The target was a DUF86 domain-containing protein from Leptospira.

Target sequence: MPRDIIVLIEDILKAIDEIFEFVNDITDLNQYRNDVLRKRAVERNLEIIGEVVKKIPDSIKFKNPDVEWRQIAGLRDFIAHGYFEIDDEIIWNTVQVHLKPFRERIKLIQNQV

Starting minibinder sequence: MTREEKEKIVKKEQALANKLAKERLQELADEGSGDGDIGIKAISVVMAYFEKLKALMDFLNSD

Co-folded model of the target and the binder:
């Protein structure tokens, strides 16, 4: 079981780092908004993070009670259906402002394994 | 309920969900160096937003 936890945390970190790679050369919201391929990749990797978090054992979640595990895990396979217009500003701001702090917290959790 | 009636509800609900998510993310950005894990909270907001959109899609496609 510890090996499975290590893989899950590594999968989250990989998904985060891929998002940074996807947007590395994108400089503003309009460029992001118009790059449909990269938008879909970012959205898919956020969905992967949610899916992996569902599998995180309660023992890890119990050690990190300030993390809103249920909300992170709540995403289902929604994003692949582009019928609704996802507000690209929400995703872009999250990637630009919040994703790095999120990664740093996942690194701290990795140290507990 | 007709498809057209559901689409009208979904459009209104999505506009509200977009607005609330943007407001919550802005509040978290303003807290930047504050208490707790701001990054975790922000990701939670985004995932809740995706879950709300998923629910609206399910509603739109339901009988």
């Amino acid at each position: 079981m510890p090996r499975d936890i290590i893989v899950l945390i590594e999968d989250i970190l990989k998904a985060i780092d891929e998002i940074f790679e996807f947007v590395n050369d994108i400089t503003d919201l309009n460029q992001y908004r118009n790059d449909v391929l990269r938008k879909r990749a970012v959205e898919r990797n956020l969905e992967i993070i949610g899916e992996v978090v569902k599998k995180i054992p309660d023992s890890i979640k119990f050690k990190n009670p300030d993390v809103e595990w249920r909300q992170i895990a709540g995403l289902r396979d929604f994003i692949a259906h582009g019928y609704f217009e996802i507000d690209d500003e929400i995703i872009w701001n999250t990637v630009q402002v919040h994703l790095k702090p999120f990664r740093e917290r996942i690194k701290l959790i990795q140290n507990q394994v | 309920m007709t498809r057209e009636e559901k689409e009208k509800i979904v459009k209104k609900e999505q506009a509200l969900a977009n607005k609330l998510a943007k407001e919550r993310l802005q509040e978290l950005a303003d807290e930047g160096s504050g208490d707790g894990d701001i990054g975790i909270k922000a990701i939670s907001v985004v995932m809740a937003y995706f879950e709300k959109l998923k629910a609206l899609m399910d509603f739109l496609n339901s009988d």

None of these binders was made or assayed, so all structures and binding effects are computed predictions.

## Candidate 1: Gln14Arg

Gln14, in the binder's first helix, hydrogen-bonded to the backbone of target Glu85. Following its replacement with arginine, predicted affinity increased over that of the starting design. Arg14 kept the bond and also lay against target Phe84, although binder Leu60 lost contact with target Tyr83. The longer side chain probably covered more of this target loop. The replacement was carried forward.

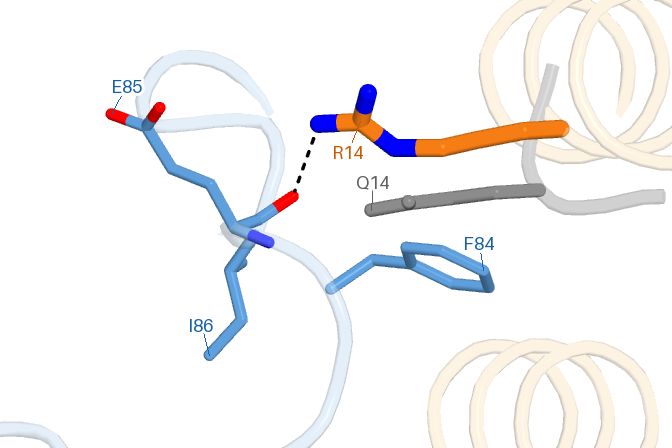
Gln14Arg is shown with the old side chain in gray, the new one in orange, and target Phe84, Glu85 and Ile86 in blue. Here and below, any dashes link polar atoms that lie close in one sampled model; the text counts only contacts that most of the models share.

## Candidate 2: Leu25Tyr

Leu25, further along the first helix, made a hydrogen bond from its backbone to target His98. With tyrosine there, the modelled complex was far less stable than that of the best design so far. The binder could not be placed reliably, perhaps because the ring was too bulky, and leucine was retained.

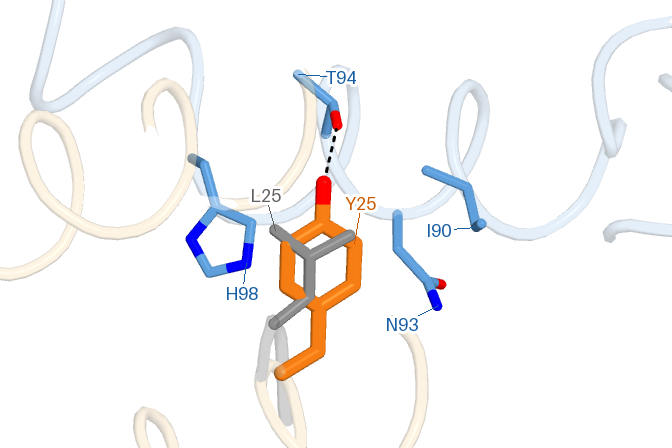
Leu25Tyr is shown with target Ile90, Asn93, Thr94 and His98.

## Candidate 3: Glu51Arg

Glu51, in the binder's second helix, only grazed target Gln71 and Gly74. In silico, the arginine variant's affinity improved greatly over the best design so far. Arg51 hydrogen-bonded to the backbones of target Gln71 and Ala73 and rested against Gln71 and Leu75, which lost their respective contacts with binder Met47 and Phe50. Unlike glutamate, arginine can donate hydrogen bonds to backbone carbonyls, a likely source of the gain. It was kept alongside Arg14.

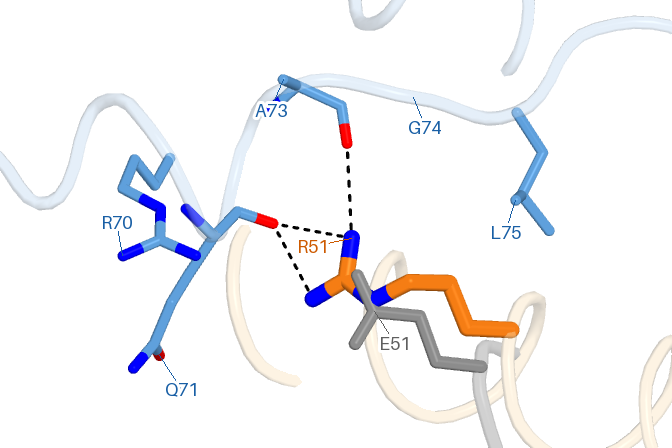
Glu51Arg is shown with target Gln71, Ala73, Gly74 and Leu75.

## Candidate 4: Lys22Arg and Asp58Val

Lys22, in the first helix, formed salt bridges with target Asp87 and Glu89 and touched Ile90. Asp58, in the second, had no consistent target partner. Predicted affinity decreased relative to the best design so far, and neither replacement was kept. Arg22 reproduced the lysine's contacts, and Val58 remained unengaged. Elsewhere, binder Leu25 lost target Ile90 while binder Ser44 gained target Glu68, changes that did not clearly explain the decline.

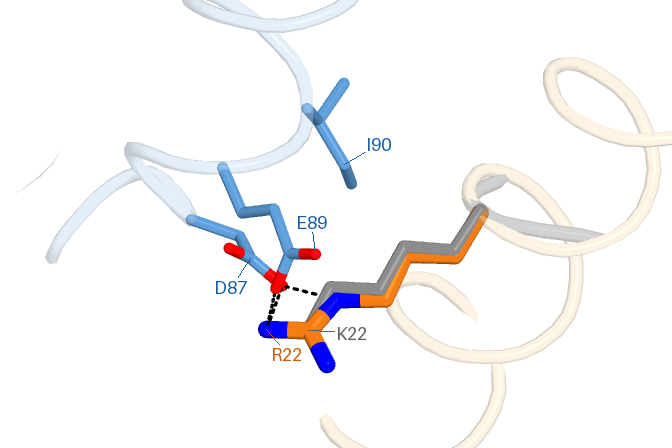
Lys22Arg is shown with target Asp87, Glu89 and Ile90.

## Candidate 5: Arg14Asn and Met57His

Binder Arg14 bonded to the backbone of target Glu85, and Met57, late in the second helix, lay against target Tyr83 and Phe84. After both replacements, the modelled complex was about as stable as before. Asn14 only brushed the target, and His57 retained Tyr83 alone. The reduced contacts did not account for the even result, and the best design so far stood.

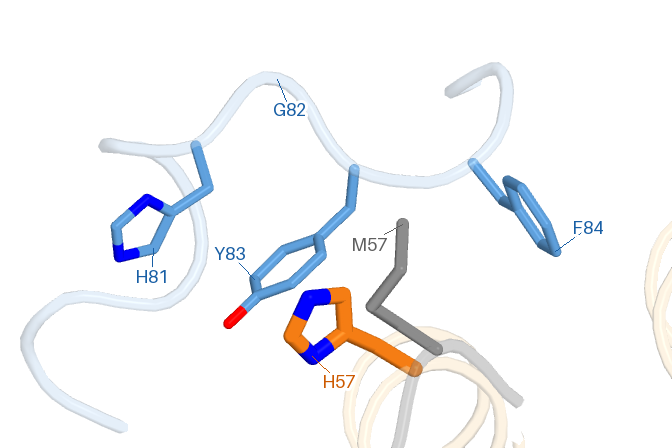
Met57His is shown with target His81, Tyr83 and Phe84.

## Candidate 6: Ala21Leu

Ala21, in the first helix, sat against target Ile90. The leucine variant's computed affinity fell far below that of the best design so far, and no dependable binding geometry emerged. The space beside Ile90 probably had room for little more than a methyl group, and alanine stayed.

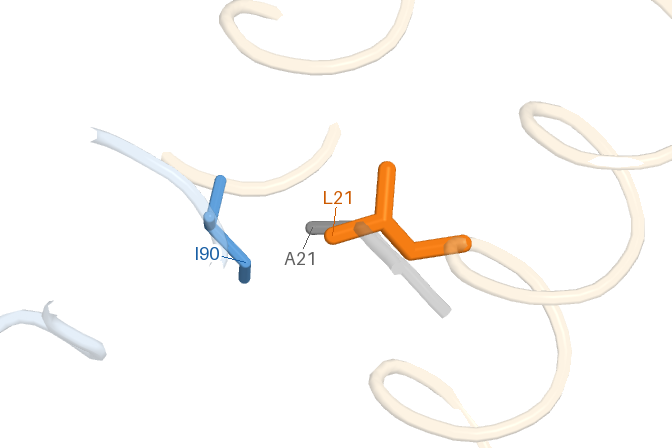
Ala21Leu is shown with target Ile90.

## Candidate 7: Arg51Asp and Met57Lys

Binder Arg51 bonded to the target backbone at Gln71 and Ala73, while binder Met57 touched target Tyr83 and Phe84. Predicted affinity decreased with this pair, which was dropped. Asp51 bonded instead to the backbone of target Leu75 and Arg76, Lys57 scarcely reached target His81, and binder Leu25 lost target Ile90. Either losing arginine's reach or putting a charge beside the aromatic rings could have been responsible.

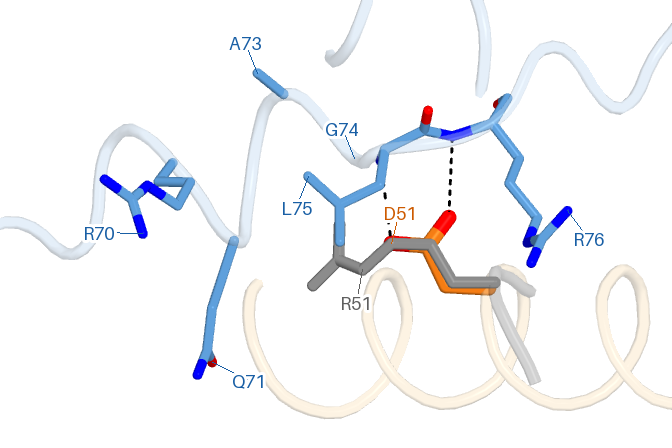
Arg51Asp is shown with target Gln71, Ala73, Gly74, Leu75 and Arg76.

## Candidate 8: Ile43Ala

Ile43, in the second helix, nestled against target Ile72 and Phe102. Following replacement with alanine, the complex was predicted to be far less stable. The binder's placement became uncertain, plausibly because the short side chain left a hydrophobic hollow unfilled. Isoleucine was retained.

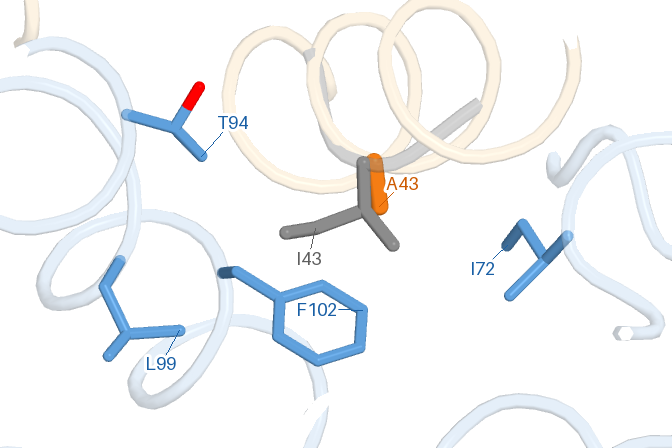
The Ile43Ala variant is laid onto the earlier design's pose, with target Ile72, Thr94, Leu99 and Phe102.

## Candidate 9: Val46Tyr and Arg51Val

In the second helix, Val46 touched target Thr94, and Arg51 bonded to the backbone of target Gln71 and Ala73. In silico, this variant's affinity declined steeply relative to the best design so far. It had no trustworthy pose and was discarded. Tyrosine may have crowded the target helix, and valine's side chain cannot hydrogen-bond, but the effects could not be separated.

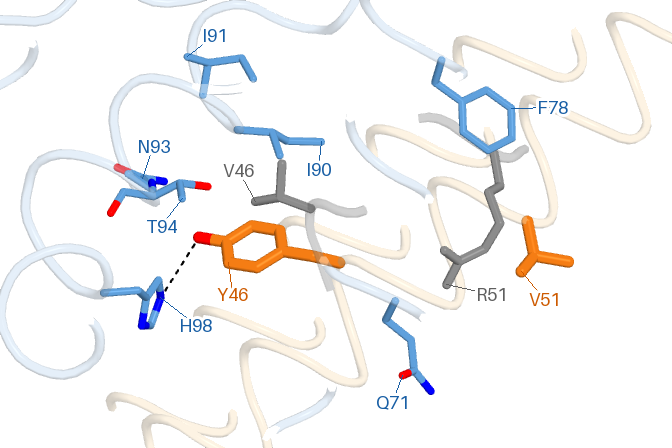
Val46Tyr and Arg51Val are shown with target Gln71, Phe78, Ile90, Thr94 and His98.

## Candidate 10: Ile40Tyr and Leu53Trp

Along the same binder helix, Ile40 contacted target Val67, Phe102 and Arg105, while Leu53 contacted target Phe78 and Ile86. With both replacements, predicted affinity decreased sharply, and neither was adopted. The model offered no reliable arrangement of the chains. One or both aromatic rings may have overfilled sites suited to aliphatic side chains.

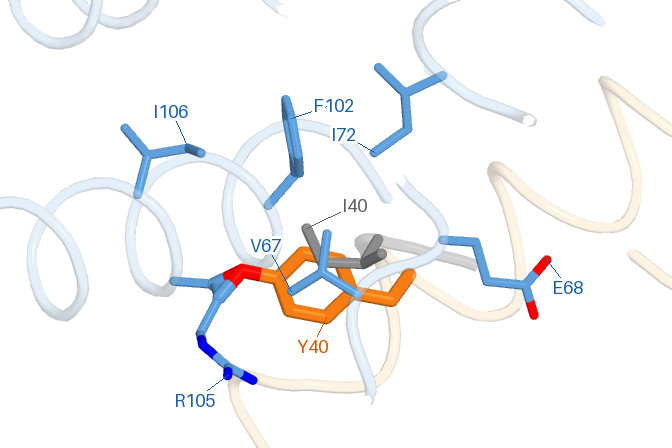
Ile40Tyr is shown with target Val67, Ile72, Phe102 and Arg105.

## Candidate 11: Ser33Ala and Asp37Val

Ser33, in the binder's loop, made no lasting target contact. Asp37, early in the second helix, formed a salt bridge with target Arg105 but lay near the negative charge of target Asp66. Following the replacements, the modelled complex was more stable. Ala33 lightly touched target Val97, and Val37 skimmed Asp66. Relief of charge repulsion may have outweighed the lost salt bridge, although neither replacement was tried alone. Both were carried forward.

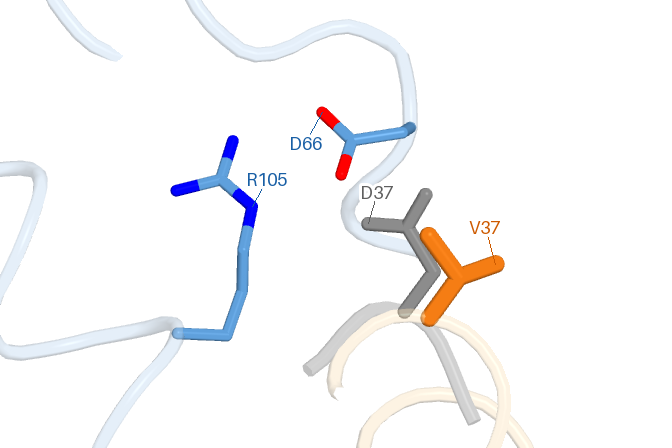
Asp37Val is shown with target Asp66 and Arg105.

## Candidate 12: Leu25Arg

In the best design so far, binder Leu25 leaned on target Ile90. The arginine variant's computed affinity was much lower, with no well-defined pose, so leucine remained. Together with the tyrosine result, this suggested a site that disfavored larger, more polar side chains.

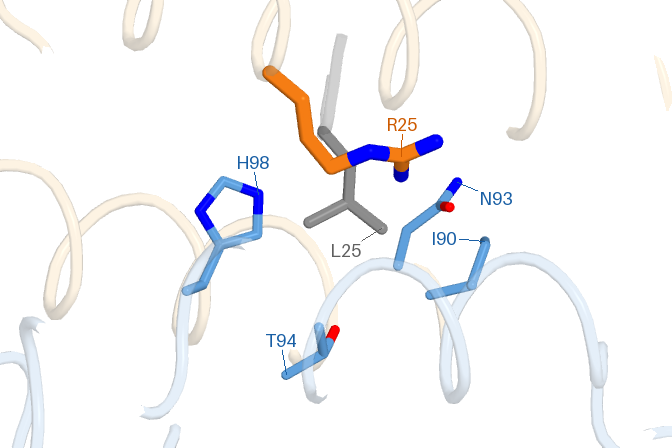
Leu25Arg is shown with target Ile90, Asn93, Thr94 and His98.

## Candidate 13: Met47Ile and Met57Thr

In the second helix, Met47 touched target Ile72, and Met57 touched target Tyr83 and Phe84. Predicted affinity decreased greatly, and the pair was set aside. Ile47 kept Ile72 and added target Leu75, but binder Ile43 lost Ile72, and Thr57 held only Tyr83. Branching close to the backbone may have disturbed packing at either position.

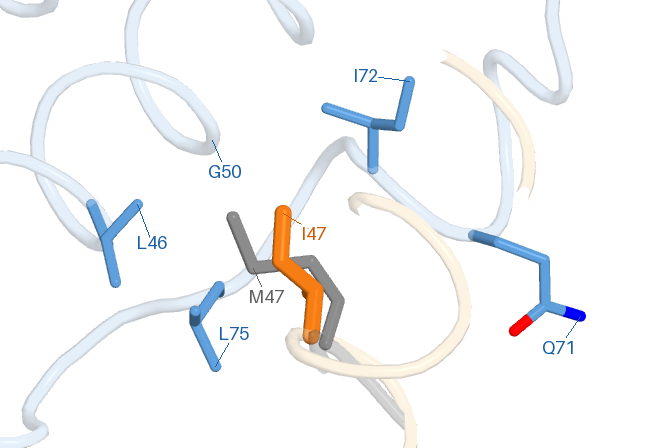
Met47Ile is shown with target Leu46, Gln71, Ile72 and Leu75.

## Candidate 14: Asn18Leu

Asn18, in the first helix, rested against target Asp87. With leucine there, the modelled complex was far less stable. Leu18 reached both Asp87 and target Ile90, but binder Ala21 lost Ile90 and binder Tyr49 lost its hydrogen bond to the Asp87 backbone. The new contact apparently came at the expense of more valuable ones, and asparagine was kept.

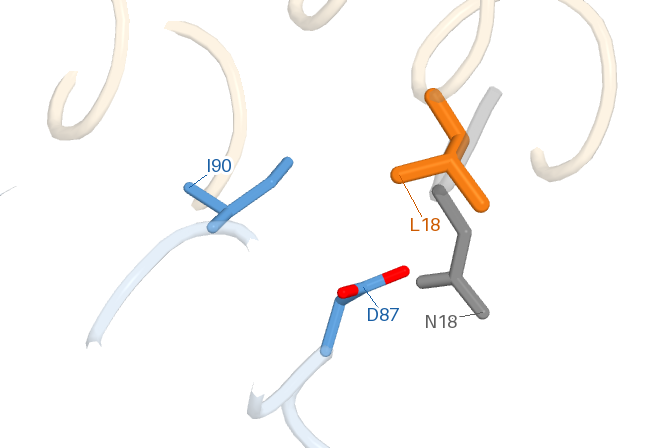
Asn18Leu is shown with target Asp87 and Ile90.

## Candidate 15: Ile40Val

Binder Ile40 now contacted target Val67, Glu68, Ile72, Phe102 and Arg105. In silico, the valine variant's affinity was on par with the best design so far, which stayed unchanged. Val40 kept all those partners except Ile72, and binder Arg51 gained a hydrogen bond to target Gln71. The smaller branched side chain seemed to fill the site adequately.

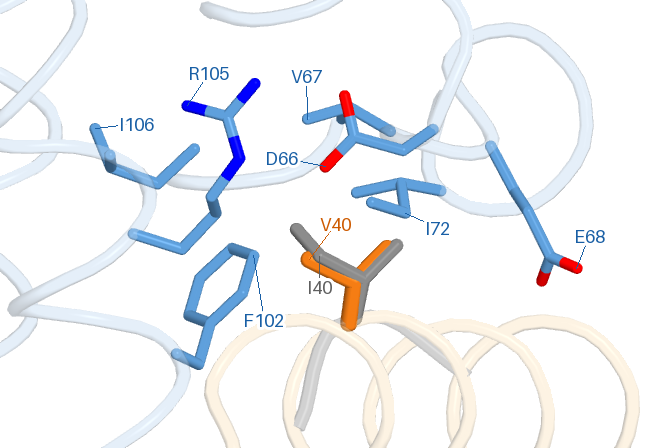
Ile40Val is shown with target Val67, Glu68, Ile72, Phe102 and Arg105.

## Candidate 16: Arg14Thr and Tyr49Met

Binder Arg14 lay against target Phe84 and now formed a salt bridge with Glu85. Tyr49, in the second helix, bonded to the backbone of target Asp87 and touched Ile90. Predicted affinity decreased steeply, and both replacements were rejected. Thr14 hardly reached the target, and Met49 touched target Ile86 but lacked tyrosine's hydroxyl. New bonds from binder Asn18 to the target backbone apparently did not offset the combined losses.

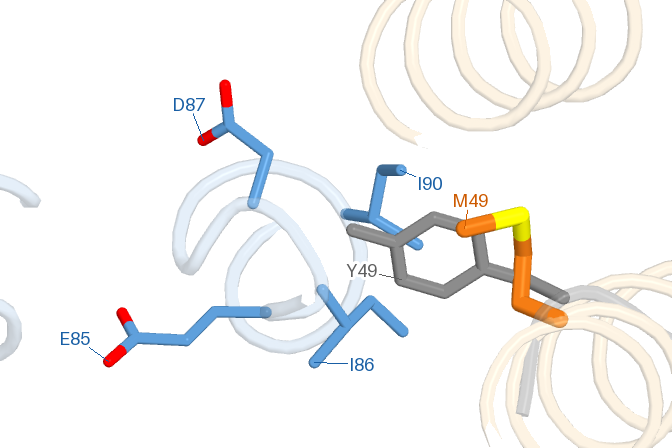
Tyr49Met is shown with target Glu85, Ile86, Asp87 and Ile90.

## The resulting design

Candidate 11 was the best overall, combining Gln14Arg, Ser33Ala, Asp37Val and Glu51Arg. Its predicted affinity was far above that of the starting design, and its interface was modelled with confidence.

Final sequence: MTREEKEKIVKKERALANKLAKERLQELADEGAGDGVIGIKAISVVMAYFRKLKALMDFLNSD

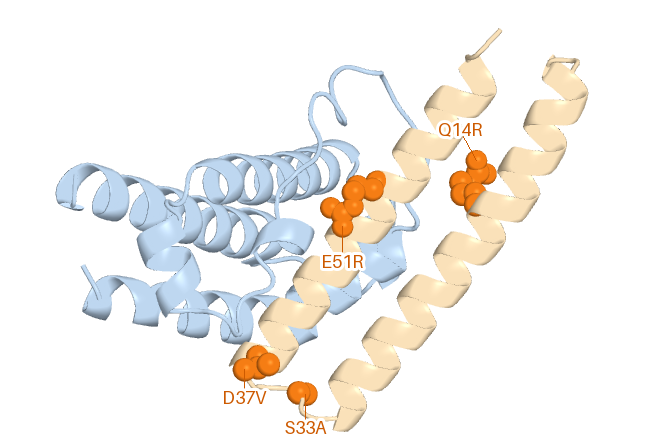
The final complex is shown with the target in pale blue, the binder in pale orange, and side chains that differ from the start as orange spheres.

The predictions favored a closely fitted hydrophobic face on the binder: Ala21 and Leu25 against target Ile90, and Ile43 with isoleucine or valine at position 40 against target Phe102. Binder Val46, Met47, Leu53 and Met57 extended that face, though they were changed only in pairs.

Around it, the models favored polar binder residues matched to the target's loops. Arg51 bonded to the backbone at target Gln71 and Ala73, Arg14 met target Phe84 and Glu85, and Asn18, Lys22 and Tyr49 gathered around target Asp87. A neutral residue near target Asp66 also appeared preferable, at least together with binder Ala33. The predictions argued against enlarging binder positions 21 and 25, shortening Ile43 or placing leucine at position 18 and, less certainly, against aromatic rings at positions 40, 46 and 53.